The target is a bacterial protein of the C_GCAxxG_C_C family, possibly one domain of it, and the binder is a nanobody.

Target sequence: MTKTEKALENFGNYNCCQVIINAFAEELNLNMDTALKISSGFGGGMTKAEVCGAVSGACMAISLKHGSADWENLESKEKVKKSVNKFMNEFIEKHGSCTCKGLLGYDKSTEEGAKIIKEKELGEKLCPGFIESAIKIAEDII

Starting nanobody: EVQLVESGGGVVQPGGSLRLSCVASRIFKSLDLMAWYRQTPGNQRDWLATIEDDEAIEYADSVKGRFTVSRDNAKNTVYLQMNSLRPEDTALYYCRDIEYEYWGQGTLVTVSS

Predicted structure:
């Protein structure tokens, strides 16, 4: 079973960020309980229809792979910056945007936007593709 | 096969107006959820407005009161009327079929004196 297939099985029970970080957590030796908790606030573009949870989850995974807790480790800082930029550029090139409002065409943080997204099933129709893209792009970087 | 073609871009002075058009191929059934975006070099495409079949419309705060989206279903066309244009409105403007992630090629709007 691919990472994409596993992530999509959990989508709906977990938000987009949770499914992405969960898909990489074992490979990156991240405690699963911690992974799901820290990512729980990133759904709905951090509740404000901003950066898509699939994007932020992928950036977290990239940071775990290439990051350093040592603020003086300049090589690690540069590697993370380059890796996140590569991910962001590829995702934006494919989908046009990295925000929930840009990706869905409605502001999910408003009552009206949330209602339309639910009625038109935009999350179900579009978000699986964003999750797949985020995982595939991140796999090439991690 | 689905194609979206934007037109109506051009050079206009600050305070001026332009009307953009987005024509969908006739194989494309109805224009259900259509949206306008704009992009400056090196940046993502910024959402501007979305229109439904019944002309229910949502605008980004940055363009409320200046831009109006409309549609002509008989022509499979969506319009963006842009008034009170400012230099910061200079961008490549795209239309999109939201549900299927189809994009047009864009039409350039330049606001300069």

The site includes target loops G96 to T99 and G105 to D107, plus helices bearing hydrophobic residues (I116, L122, F130) and charged ones (E112, E119, K120, K125). Numbering runs sequentially along each chain, without an antibody scheme, and all mutations are in the nanobody. Every structure and change in binding here is predicted, not measured.

## Design 1: I98E

Q: Does I98E give stronger predicted binding than the starting design?

A: No, predicted binding weakens greatly. In CDR3, I98 rests against target G105 and L122, whereas the mutant has no reliable pose. A charge is probably costly beside that leucine.

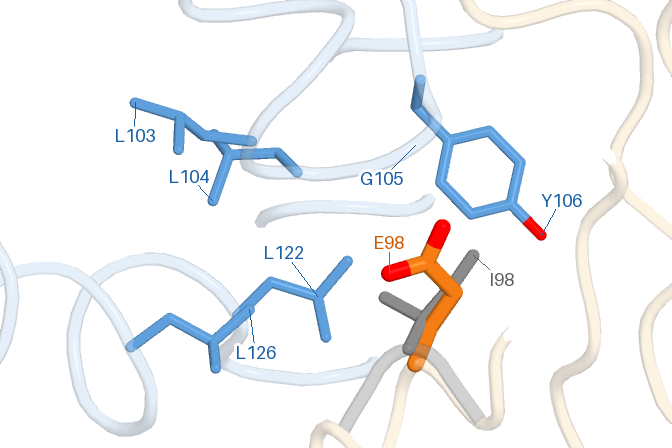
I98E overlaid on the earlier pose near target G105 and L122, with the old side chain gray, the new one orange and target residues blue. Throughout, dashed lines are the polar contacts of just the one model drawn; the text follows the consensus of the predictions, so the two can differ.

## Design 2: E52R and E101L

Q: Is the E52R/E101L variant predicted to be a poorer binder than the starting design?

A: Yes, far poorer. E52 in CDR2 only grazes target Y106, I116 and K120, while E101 in CDR3 hydrogen-bonds to target H95 and touches F130. The variant cannot be placed confidently, and neither mutation can be blamed alone.

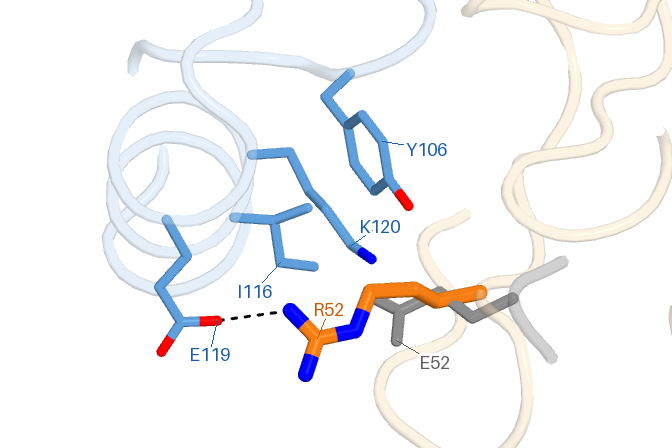
E52R near target Y106, I116, E119 and K120.

## Design 3: T50L and R96L

Q: Is T50L with R96L predicted to improve on the starting design?

A: No, it is a large step backward. T50 in CDR2 hydrogen-bonds to the target backbone at G105, as R96 in CDR3 does at G102 and L103. Leucine side chains cannot make these bonds, and no dependable pose emerges.

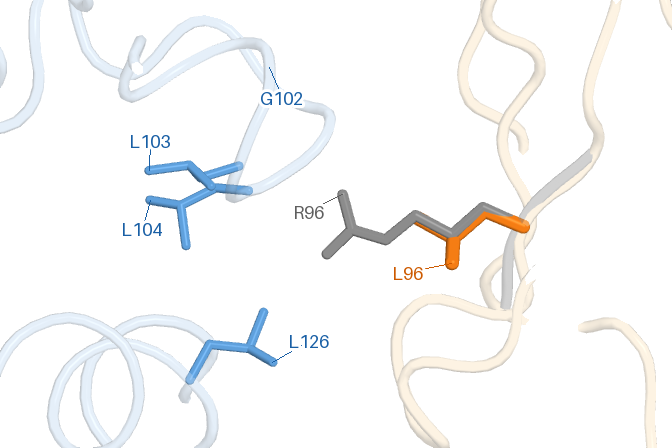
R96L overlaid on the earlier pose near target G102 and L103.

## Design 4: R96L

Q: How does R96L alone rank against the starting design in predicted binding?

A: Far below it. Even with the nanobody's T50 intact, the pose is uncertain. This suggests that the arginine's hydrogen bonds to the target backbone anchor the complex.

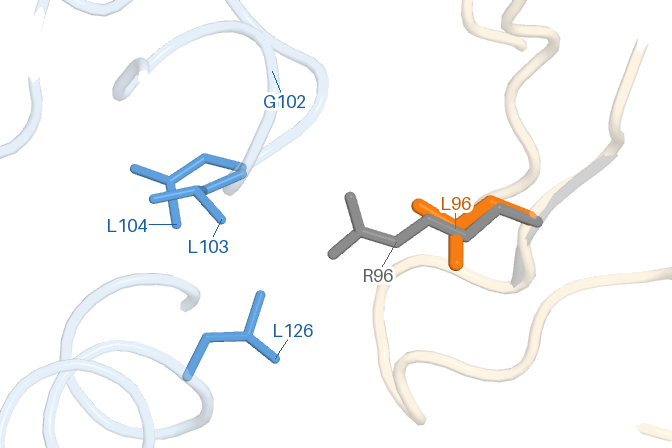
R96L overlaid on the earlier pose near target G102, L103, L104 and L126.

## Design 5: L33I and A56R

Q: Do L33I and A56R bring stronger predicted binding than the starting design?

A: Yes, much stronger, and both are carried forward. In CDR1, I33 keeps leucine's contacts with target Y106, K120 and L122. In CDR2, where A56 has no steady partner, R56 lies against target I116 and forms a salt bridge with E119, despite the nearby positive K120.

Target Y106 also gains contact with nanobody W47 and a hydrogen bond from E52, while nanobody I98 and E101 lose some packing. Arginine's reach is a plausible source of the gain, but the two mutations arrive together.

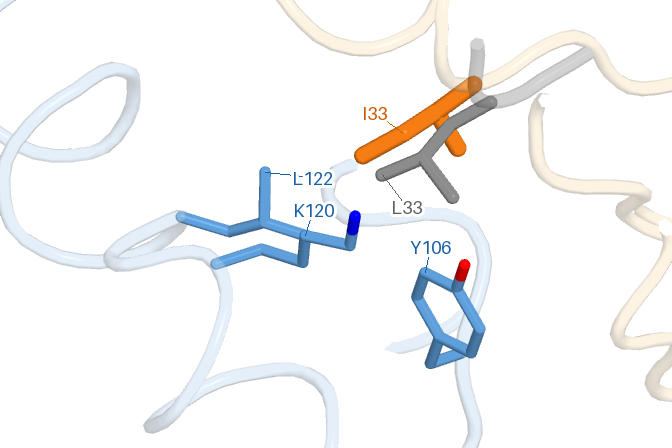
L33I near target Y106, K120 and L122.

## Design 6: I33W

Q: Is I33W expected to bind more poorly than the best design so far?

A: Yes, far more poorly. Tryptophan reaches target K125 but leaves Y106. Nanobody D32 loses its salt bridge to target K120, and nanobody I98 loses target L122, so the bulky ring seems to disturb its neighbours.

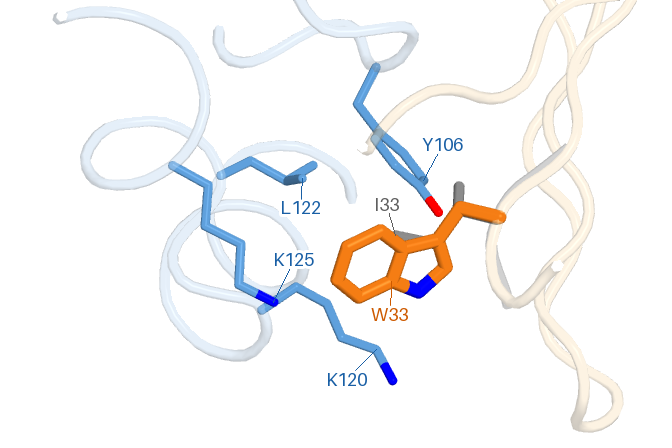
I33W near target Y106, K120, L122 and K125.

## Design 7: D32L and E99L

Q: Are D32L and E99L a predicted improvement on the best design so far?

A: No, a step backward. D32 in CDR1 and E99 in CDR3 form salt bridges with target K120 and K125, respectively. Neutral leucines forfeit both, and nanobody I33 and I98 slip off target L122. These lysines appear to favor acidic partners.

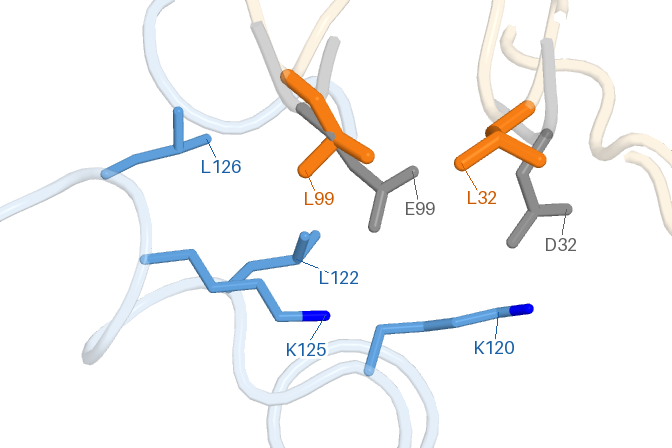
D32L and E99L near target K120, L122 and K125.

## Design 8: E58H and R96F

Q: Where does E58H with R96F rank in modelled binding against the best design so far?

A: Far below it. E58 in CDR2 touches target Y106 and I116, and nanobody R96 bonds to the target backbone. The variant has no trustworthy pose. Losing the arginine may be enough, as R96L suggests, so histidine's effect is unknown.

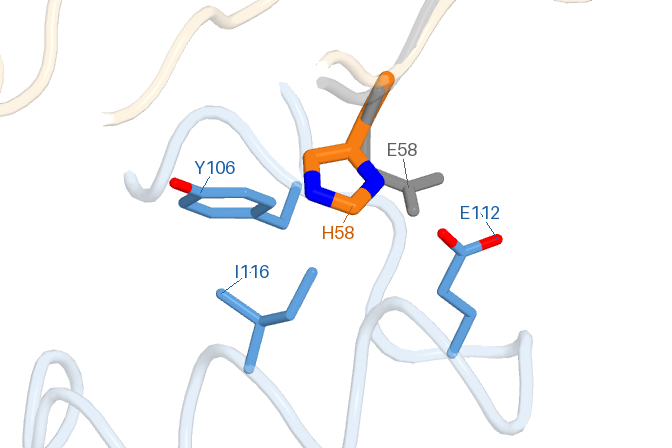
E58H near target Y106, E112 and I116.

## Design 9: I98H and E99I

Q: Do I98H and E99I strengthen predicted binding over the best design so far?

A: No, it weakens sharply. The pair replaces a hydrophobic contact with target L104 and L122 by a polar ring, and removes the acid paired with target K125. The pose becomes uncertain, and either mutation could be responsible.

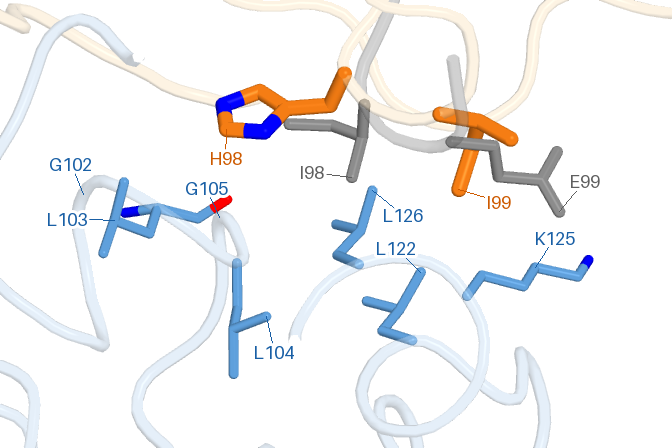
I98H and E99I near target L104, L122 and K125.

## Design 10: E101I

Q: Is E101I a poorer predicted binder than the best design so far?

A: Yes, much poorer. Isoleucine cannot reproduce glutamate's hydrogen bond to target H95, and no reliable complex results. That polar contact probably matters, which also fits the earlier design containing E101L.

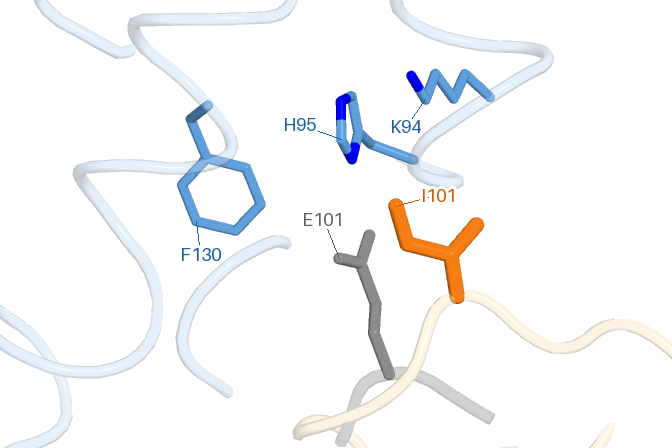
E101I near target K94, H95 and F130.

## Design 11: D32T and I98D

Q: Is D32T with I98D expected to improve on the best design so far?

A: No, it is a major setback. The acid facing target K120 disappears, a charge replaces the isoleucine beside target L104 and L122, and the pose is unresolved. This echoes I98E, although D32T may contribute.

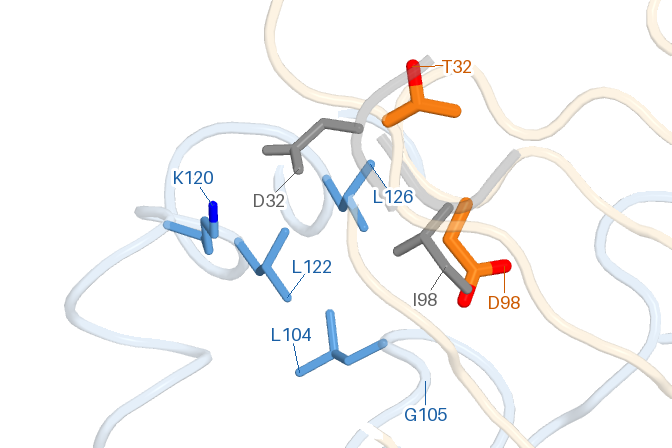
D32T and I98D near target L104, K120 and L122.

## Design 12: E52D

Q: How does E52D rank in predicted binding against the best design so far?

A: Above it, so it is kept. The shorter acid still touches target K120, but gives up the salt bridge to it and the hydrogen bond to target Y106. Nanobody E101 regains target F130, and nanobody E58 shifts from target I116 to E112. These contacts do not clearly explain the gain.

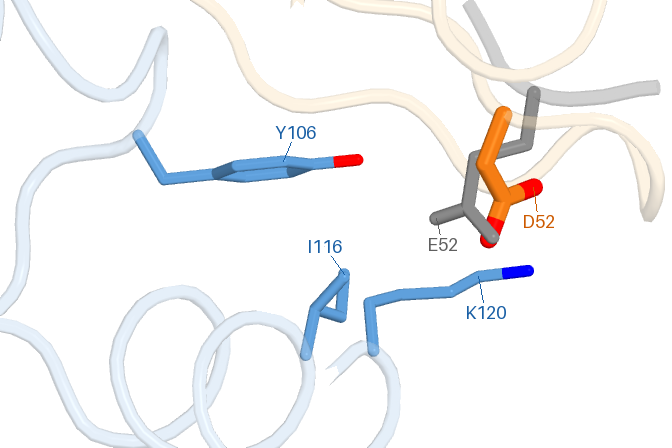
E52D near target Y106, I116 and K120.

## Design 13: E58V and I98V

Q: Do E58V and I98V give stronger computed binding than the best design so far?

A: Yes, and both are carried forward. V58 keeps contact with target Y106 while removing a negative charge near target E112. The smaller V98 only brushes target L104 and L126. Nanobody E99 adds packing against target K125, while nanobody W47 loses target Y106. Relief of charge repulsion may explain the gain, but neither mutation is tested alone.

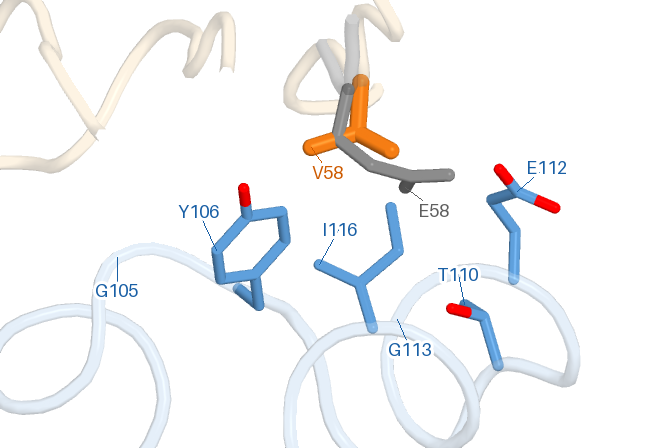
E58V near target Y106, E112 and I116.

## Design 14: D32E

Q: Is D32E predicted to be a poorer binder than the best design so far?

A: No, about equivalent, and D32 stays. The longer acid loses the salt bridge and only skims target K120, suggesting that this particular bridge is dispensable here.

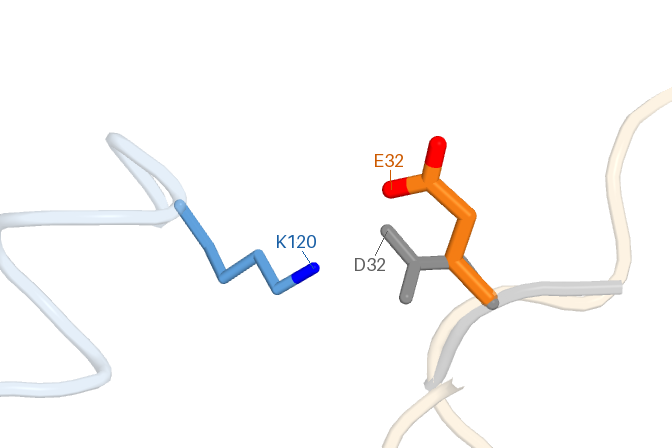
D32E near target K120.

## Design 15: D32E and M34A

Q: Is D32E with M34A a predicted improvement on the best design so far?

A: No, roughly equal, and neither is kept. E32 has no lasting contact to replace the bridge to target K120, and CDR1 position 34 has none before or after. Nanobody E101 loses target F130 at little apparent cost.

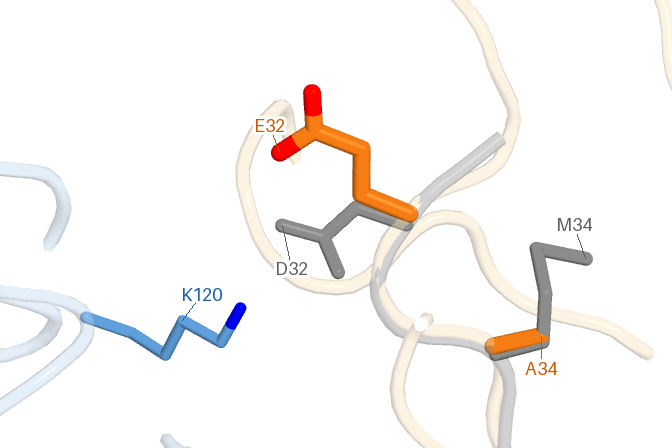
D32E and M34A shown with target K120.

## Design 16: R56S

Q: Where does R56S stand in predicted binding against the best design so far?

A: Below it. Serine scarcely reaches target E112 and I116, losing arginine's packing on I116 and salt bridge to E119. Those contacts apparently outweigh any repulsion from target K115 and K120.

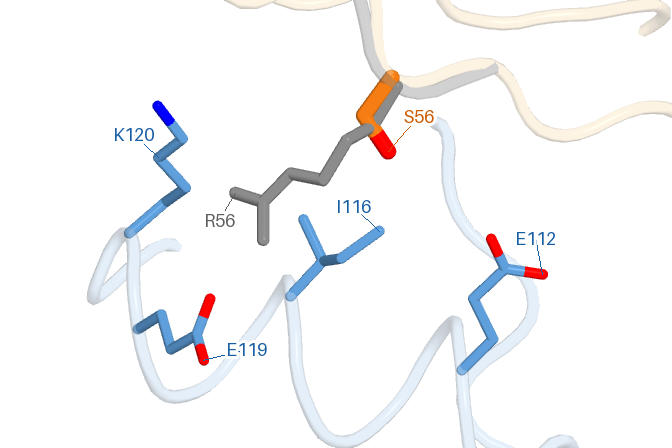
R56S near target E112, I116, E119 and K120.

## Design 17: I33Y

Q: Does I33Y bring stronger predicted binding than the best design so far?

A: No, predicted binding weakens. Tyrosine retains target K120 and L122 but, like tryptophan, loses Y106. An aliphatic side chain seems to fit here better than a large ring.

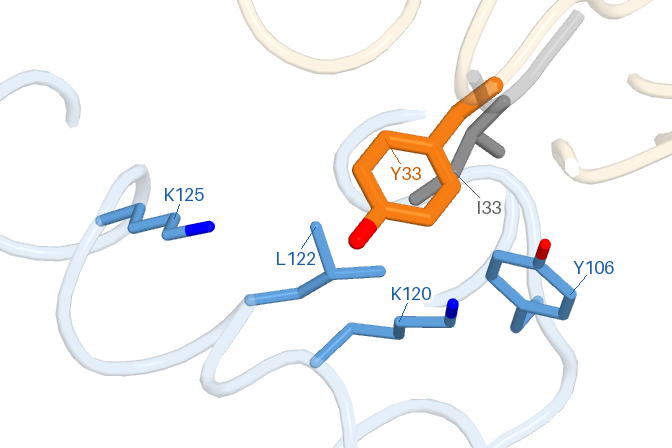
I33Y near target Y106, K120, L122 and K125.

## What this target wants

The best design overall is design 13, carrying L33I, E52D, A56R, E58V and I98V. It is predicted to bind far better than the start, with a confidently modelled interface.

Final sequence: EVQLVESGGGVVQPGGSLRLSCVASRIFKSLDIMAWYRQTPGNQRDWLATIDDDERIVYADSVKGRFTVSRDNAKNTVYLQMNSLRPEDTALYYCRDVEYEYWGQGTLVTVSS

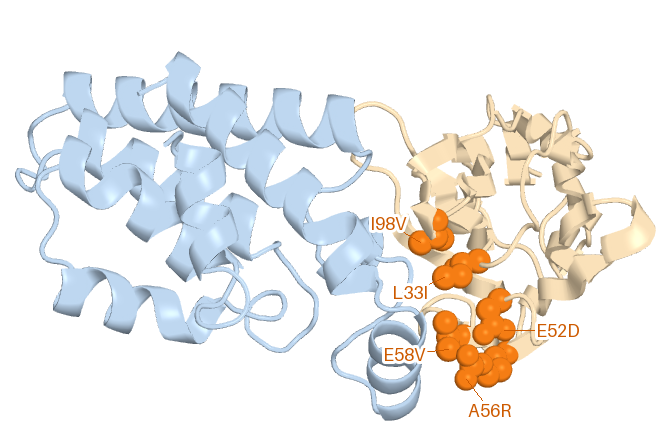
The final complex, with the target pale blue, the nanobody pale orange and mutated side chains as orange spheres.

The predictions favor hydrogen bonds to the target backbone between G96 and G105, supplied by nanobody R96, T50 and framework residues Y37, Q44, R45 and W47. Around target Y106, they favor aliphatic side chains at nanobody positions 33 and 58. The preferred nanobody also pairs R56 with target E119, D32 and D53 with target K120, and E99 with target K125, while its E101 hydrogen-bonds to target H95. At nanobody position 52 aspartate is favored over glutamate, whereas position 32 accepts either.

In the nanobody, the predictions argue against large rings at 33, shortening R56 to serine, acids in place of isoleucine or valine at 98, and hydrophobic replacements for R96 or E101.